The starting design was a nanobody set against the ribosomal silencing factor RsfS from Chloroflexota, gripping strands and loops with all three CDRs and part of its framework. Every structure and binding outcome here was predicted computationally, not measured.

Target: MLIIVVLKINNHLIDQIIEIAESKQASDLILLDVSPDCDFADLFIIMSAETKRQIKSILDDIMIELKKNGLDKRRVDGDNTLEWVVIDYGDLIVHIFDEKNREKYSIENVWGKSKEIVRIQ

Starting nanobody: QVQLQESGGGLVQAGGSLRLSCAVSGITVSRSLVYWYRQAPGKQRELVAIIYGNGGTMYADSAKGRFTISRDNTKNTVYLQMDNLKPEDTAVYYCNAKQKYDDYWGQGTQVTVSS

Here is the predicted structure of the unmutated complex.
Amino acid sequence: MLIIVVLKINNHLIDQIIEIAESKQASDLILLDVSPDCDFADLFIIMSAETKRQIKSILDDIMIELKKNGLDKRRVDGDNTLEWVVIDYGDLIVHIFDEKNREKYSIENVWGKSKEIVRIQ
Amino acid sequence: QVQLQESGGGLVQAGGSLRLSCAVSGITVSRSLVYWYRQAPGKQRELVAIIYGNGGTMYADSAKGRFTISRDNTKNTVYLQMDNLKPEDTAVYYCNAKQKYDDYWGQGTQVTVSS
């Protein structure tokens, strides 16, 4: 029997993600509790950025900093295009959108029972 | 307990179409995050398409405009419609469903596009 010990997201790491995003001038950041509406995660962090370079910078710094704190990503999607990037940390999923795709998907507005915990313009 | 079974692969001429199916049991696709990936011989597995529980979709650049991910909630099944197929689409196609810290994979279905 294989026993896997999985490090989990916590409030300190969430705060670090938000600090990185703010320091790199991400906009429209939302921390959303999605656990009532889905089975694949408990929390989303959703944010917007203006350029591919900004998105790449945010993505890289998040992954580096969380890895220093003992939490490696499980999966990254969209990093080839840098238009909508998804970082999977298990019960937390981080979404980094360009402005076009943020409006198109309105992912924060689709989850009917979800609760905004934090909102930062 | 969670099982994913791909089907619908085969040999097809360039320019043709195929529809892949991923039959899912043990989880509800309408509350899940389901991916299609592919892996050609000697290459890394790459994302093709994603469908979120809310119906939102994401596509890799190689799939955009040609492939469509969809689902049938009554059959608990996710589909990948592949149109205008090219030889470079030849790969084993896998579906994957995420549960927080676990990933569930199907066995894969072979797609071969001849010129």
């Amino acid at each position: 029997m294989l026993i896997i010990v999985v490090l989990k997201i916590n409030n300190h790491l969430i705060d670090q993600i938000i600090e990185i995003a703010e320091s790199k001038q991400a906009s429209d950041l939302i921390l959303l509790d999605v656990s009532p509406d889905c089975d694949f995660a408990d929390l989303f962090i959703i944010m917007s950025a203006e350029t591919k370079r900004q998105i790449k910078s945010i993505l890289d710094d998040i992954m580096i900093e969380l890895k220093k704190n003992g939490l490696d990503k499980r999966r990254v999607d969209g990093d080839n295009t840098l238009e909508w990037v998804v970082i999977d940390y298990g019960d937390l999923i981080v979404h980094i959108f360009d402005e076009k795709n943020r409006e198109k998907y309105s992912i924060e507005n689709v989850w009917g029972k979800s609760k905004e915990i934090v909102r930062i313009q | 307990q969670v099982q994913l079974q791909e089907s619908g692969g085969g040999l097809v001429q360039a320019g043709g179409s195929l529809r892949l199916s991923c039959a899912v049991s043990g989880i509800t696709v309408s509350r899940s995050l389901v991916y299609w990936y592919r892996q050609a011989p000697g290459k890394q597995r790459e994302l093709v398409a994603i469908i979120y529980g809310n119906g939102g979709t994401m596509y890799a650049d190689s799939a955009k405009g040609r492939f469509t991910i969809s689902r049938d909630n009554t059959k608990n099944t996710v589909y990948l419609q592949m149109d205008n197929l090219k030889p470079e689409d030849t790969a084993v196609y896998y579906c994957n469903a995420k549960q927080k810290y676990d990933d569930y994979w199907g066995q894969g279905t072979q797609v071969t596009v001849s010129s």

Residues are numbered sequentially along each chain, without an antibody scheme. In CDR1, R31 paired with target D39, while Y35 hydrogen-bonded to target R75 and D77. CDR2 lay against the target's aromatic residues, including F40 and W84. CDR3 supplied three charged residues, K98, K100 and D103, which formed salt bridges with target D88, D42 and the R74/R75 pair, respectively.

The first mutant, L33->H/Y52->F, changed two binder residues that rested on target F40, with Y52 also touching W84 and H95. It ranked far worse, and no reliable pose emerged. Burying a polar histidine or removing the tyrosine hydroxyl could each be responsible.

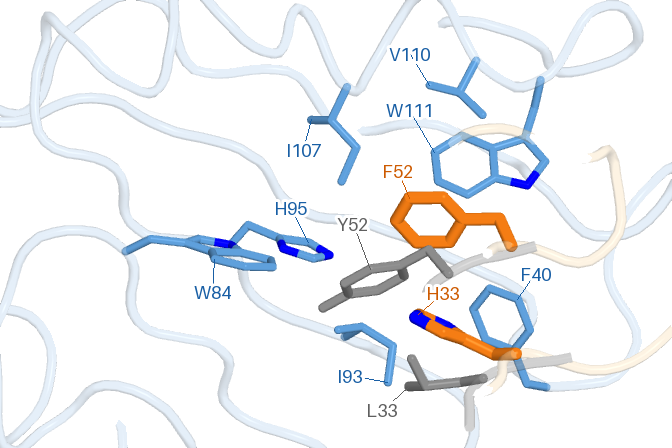
L33->H/Y52->F near target F40, W84 and H95, with old side chains gray, new ones orange and target residues blue. Each close-up shows one of several predicted models, with close polar atoms joined by dashes; some don't hold up in repeat predictions, and the text doesn't count them.

Q99->G removed a CDR3 side chain that only grazed target D39 and F40. Predicted binding improved greatly, making this the best design so far. The pose shifted, and the backbone of G99 hydrogen-bonded to target R74. Binder Y52 left target F40 for V86 and a hydrogen bond to D77. Glycine's small size and flexibility probably let the loop settle against the target.

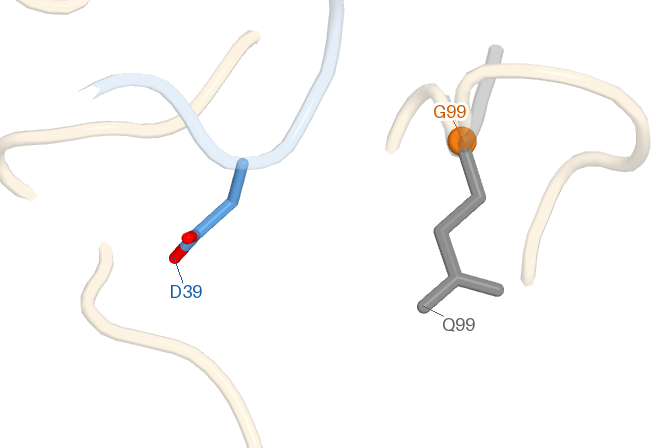
Q99->G beside target D39.

On that background came Y52->D/K100->M. Besides its new contacts, Y52 touched target W84, while K100 lay along F40 and A41 and paired with D42. Predicted binding was sharply reduced, with no dependable pose. Either mutation could have hurt, since aspartate puts a negative charge near target D77 and methionine cannot form the salt bridge.

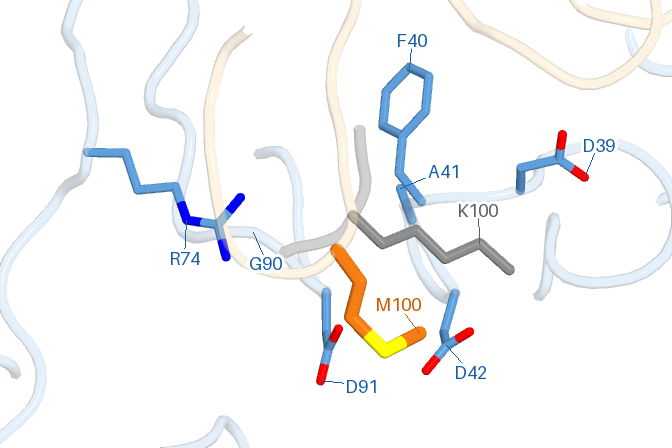
K100->M among target F40, A41, D42 and R74.

Y101->G took away a ring that by now only brushed target K8, R74 and D91. Predicted binding was essentially unchanged, and the mutation was not kept. The glycine backbone hydrogen-bonded to target R74, suggesting that the ring contributed little here.

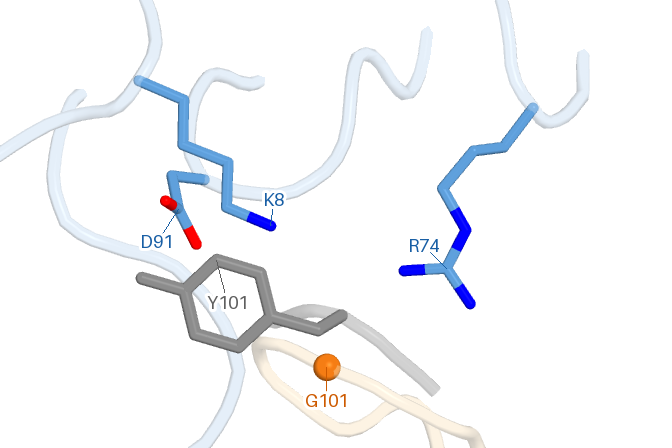
Y101->G near target K8, R74 and D91.

In R31->S/Y35->R, the original arginine had paired with target D39 and bonded to the D37 backbone, and the tyrosine had hydrogen-bonded to R75 and D77. The mutant ranked worse. S31 reached target D39 with only a hydrogen bond, and R35 sat close to the similarly charged target R75. The lost salt bridge and the repulsion are both plausible causes.

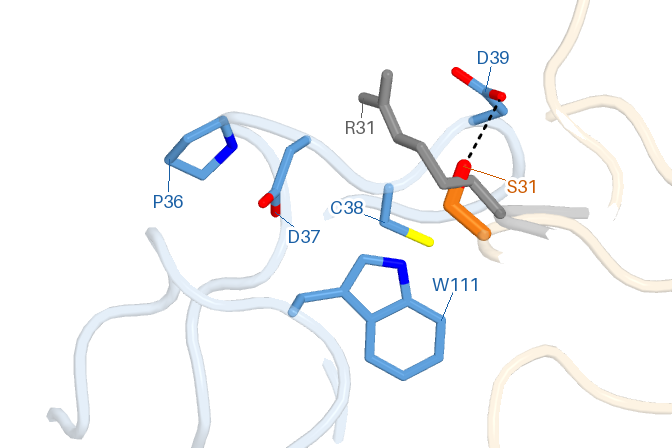
R31->S beside target D37 and D39.

V29->F/N96->M combined a residue with no consistent target contact, V29, and one that hydrogen-bonded to target R75, N96. The pair was predicted to strengthen binding, and both mutations were carried forward. F29 still made no lasting contact, and M96 scarcely reached target R75. Binder Y35 and Y37 lost hydrogen bonds to that arginine, but binder T28 gained two to target D39. The benefit may have come indirectly through loop shape, and cannot be assigned to either mutation alone.

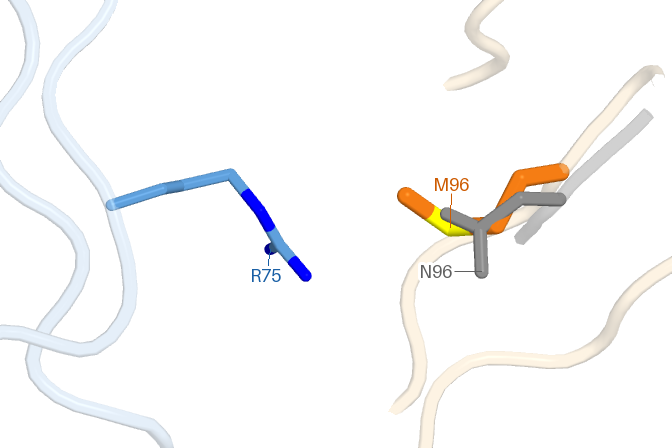
N96->M beside target R75.

Next was G56->H/K98->G. G56 lightly touched target W84 and Y105. K98 lay against target F40 and I93, paired with D88, and bonded to the backbones of F40 and G90. This mutant ranked far worse and found no convincing pose. Losing so well-connected a lysine is the likelier explanation, although histidine might also have crowded CDR2.

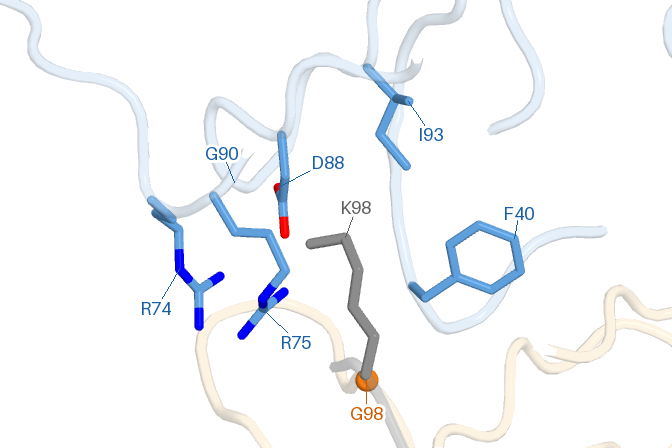
K98->G laid onto the earlier design's pose, among target F40, D88, G90 and I93.

Y35->E/N54->S replaced the tyrosine lying over target R75 and D77, along with an asparagine that touched target V110 and bonded to the Y105 backbone. Predicted binding was reduced. E35 formed a salt bridge with target R75 but also approached the negative D77, while S54 made only glancing contacts. With opposite charges side by side, this patch probably suits a neutral residue, though both charged replacements of Y35 came with a second mutation.

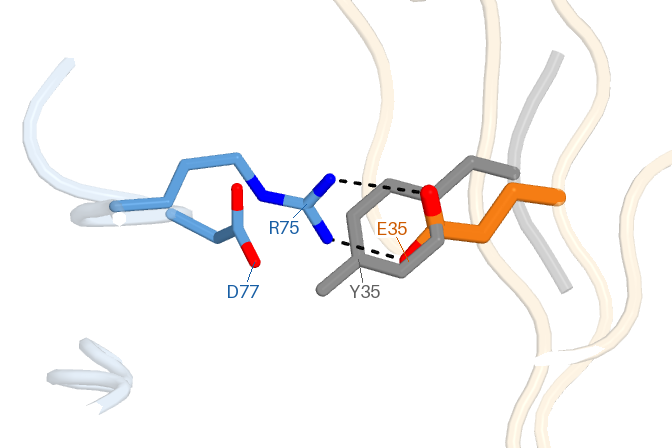
Y35->E beside target R75 and D77.

L33->Q put a polar side chain in place of the leucine on target F40. It ranked better and became the best design so far. Q33 still rested on that ring, binder Y52 regained a hydrogen bond to target D77, and binder R31 reached target V110. Glutamine may suit the polar surroundings of F40, but its own contacts do not explain the gain.

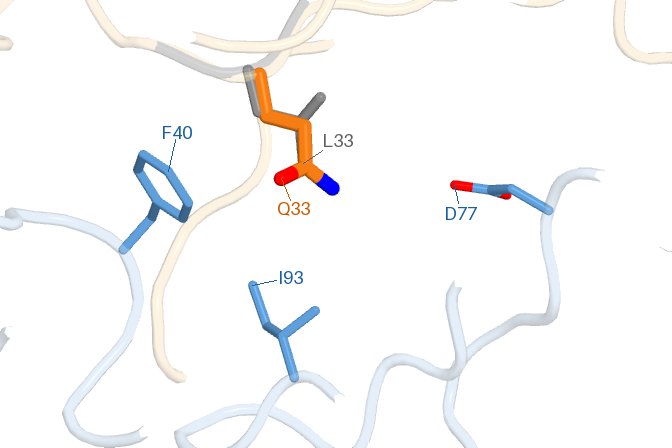
L33->Q near target F40, D77 and I93.

T28->G trimmed a threonine that bonded to target D39 through both side chain and backbone. The ranking stayed about level, so threonine was retained. G28 preserved the backbone bond, which suggests the hydroxyl was dispensable.

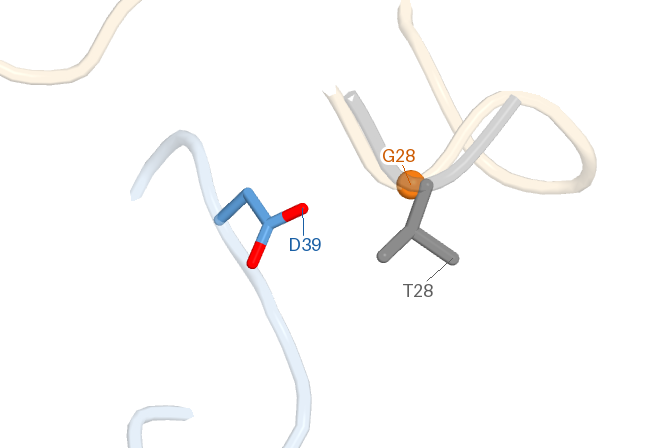
T28->G beside target D39.

G99->Y placed an aromatic ring on the residue whose backbone bonded to target R74. It was predicted to weaken binding substantially. Y99 leaned on target D39 and lacked that bond, while binder K98 lost contact with target I93, and binder K100 with F40 and A41. The ring seems to have displaced its neighbours in the loop.

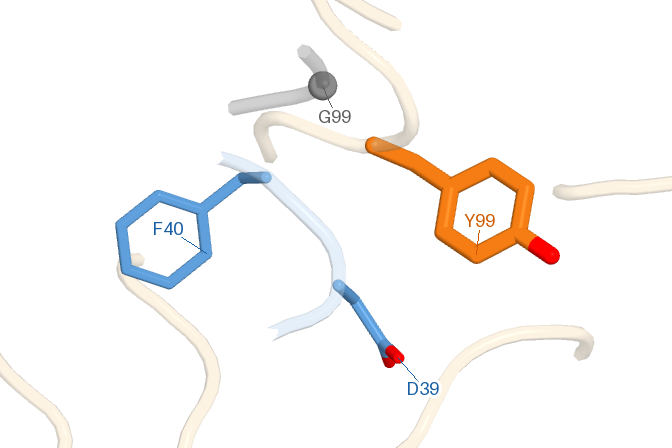
G99->Y near target D39 and F40.

G99->L gave the same glycine, with its bond to target R74, a branched aliphatic side chain. This ranked worse, though less severely than tyrosine. L99 also rested on target D39 without the backbone bond, and binder K100 stopped packing against target D42 and D91. Bulk again appeared to disturb the loop's seating.

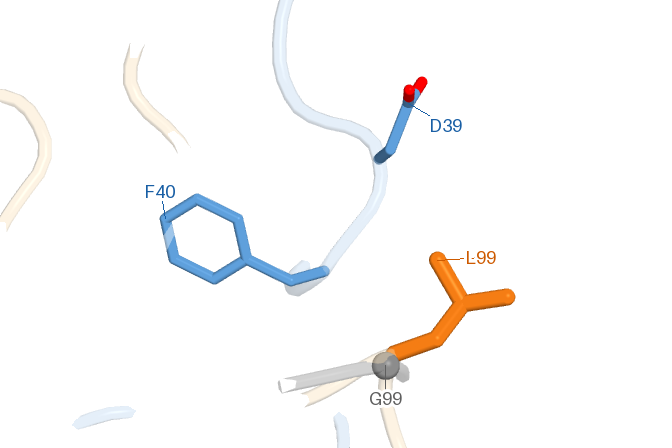
G99->L near target D39 and F40.

M58->V/Y101->G shortened a methionine spanning target D77, G78 and W84, and altered a tyrosine that held target R74 through its backbone. Predicted binding fell steeply, and the pose could not be trusted. Because Y101->G had been tolerated in an earlier background, suspicion falls on valine, which is probably too short to cover that surface.

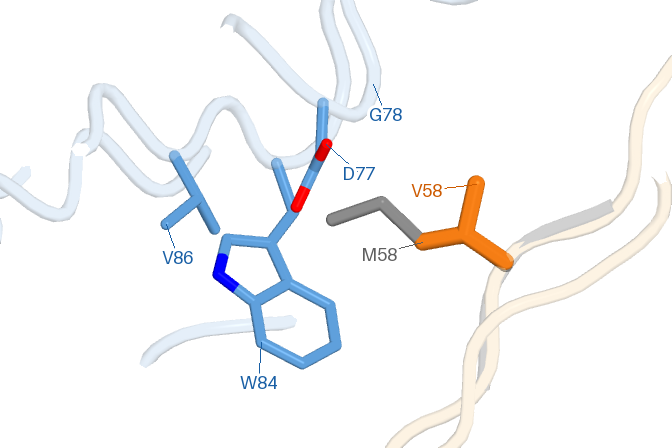
M58->V laid onto the earlier design's pose, near target D77, G78 and W84.

Y59->E changed a CDR2 residue whose backbone hydrogen-bonded to target N80. There was no appreciable change in predicted binding, and the mutation was left behind. E59 made the same bond, as expected for a contact that needs no particular side chain.

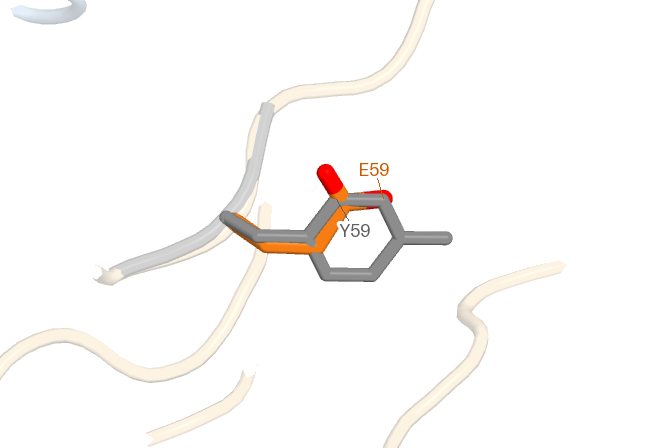
Y59->E, with no target residue close enough to be drawn.

G56->I/G99->A added side chains to two glycines, one skimming target W84 and Y105 and the other bonded to target R74. The mutant ranked far worse, with no credible pose. Isoleucine may not fit, or even a methyl group may disturb CDR3; the pair cannot distinguish these possibilities.

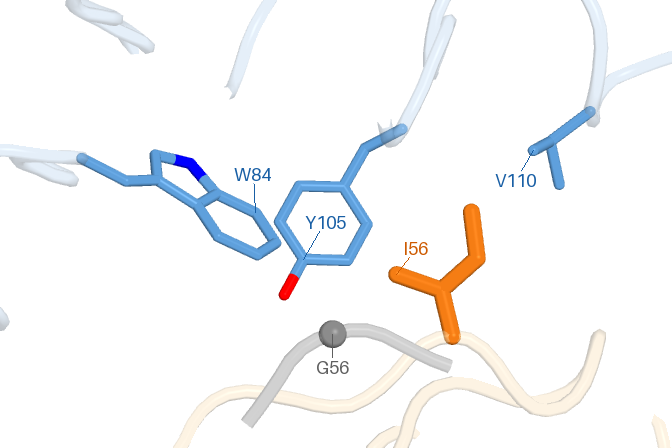
G56->I near target W84, Y105 and V110.

G99->F introduced a ring without a hydroxyl at the glycine bonded to target R74. Predicted binding was greatly reduced, and no clear pose remained. Together with glutamine, leucine and tyrosine, this suggests that the loop fits best with no side chain here.

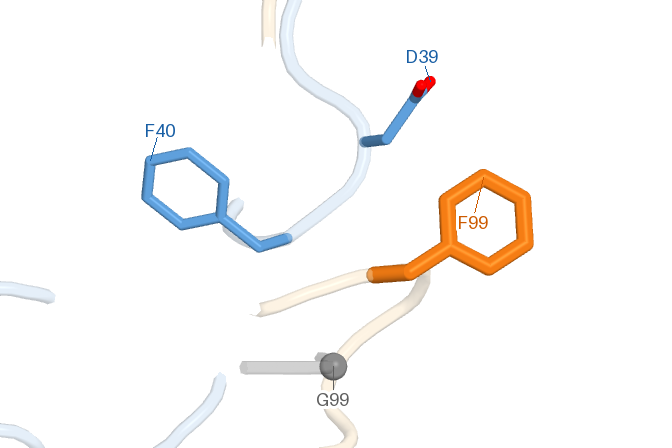
G99->F near target D39 and F40.

The best design overall carried V29->F/L33->Q/N96->M/Q99->G. It ranked far better than the start, with a confidently predicted interface.

Final nanobody: QVQLQESGGGLVQAGGSLRLSCAVSGITFSRSQVYWYRQAPGKQRELVAIIYGNGGTMYADSAKGRFTISRDNTKNTVYLQMDNLKPEDTAVYYCMAKGKYDDYWGQGTQVTVSS

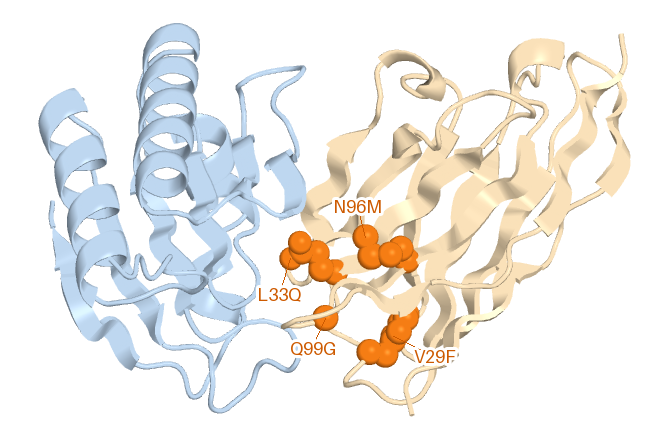
The final complex, with the target pale blue, the binder pale orange and side chains that differ from the start as orange spheres.

For this target, the predictions most clearly favor glycine at binder position 99, where the CDR3 backbone meets target R74. Around it, the modelled interface uses lysines at 98 and 100 for target D88 and D42, and aspartate at 103 for target R74 and R75. In CDR1, glutamine at 33 is preferred to leucine against target F40. F29 and M96 are favored as a pair.

More tentatively, since these positions changed only in double mutants, the predictions favor arginine at 31 near the target's acidic D37–D39 loop, tyrosines at 35 and 52 for target D77, and a long methionine at 58 against target W84. Binder positions 28, 59 and 101 appear tolerant, probably because they work through their backbones. The main thing to avoid is bulk at 99, followed by charge at 35, larger residues at 56 and loss of the CDR3 lysines.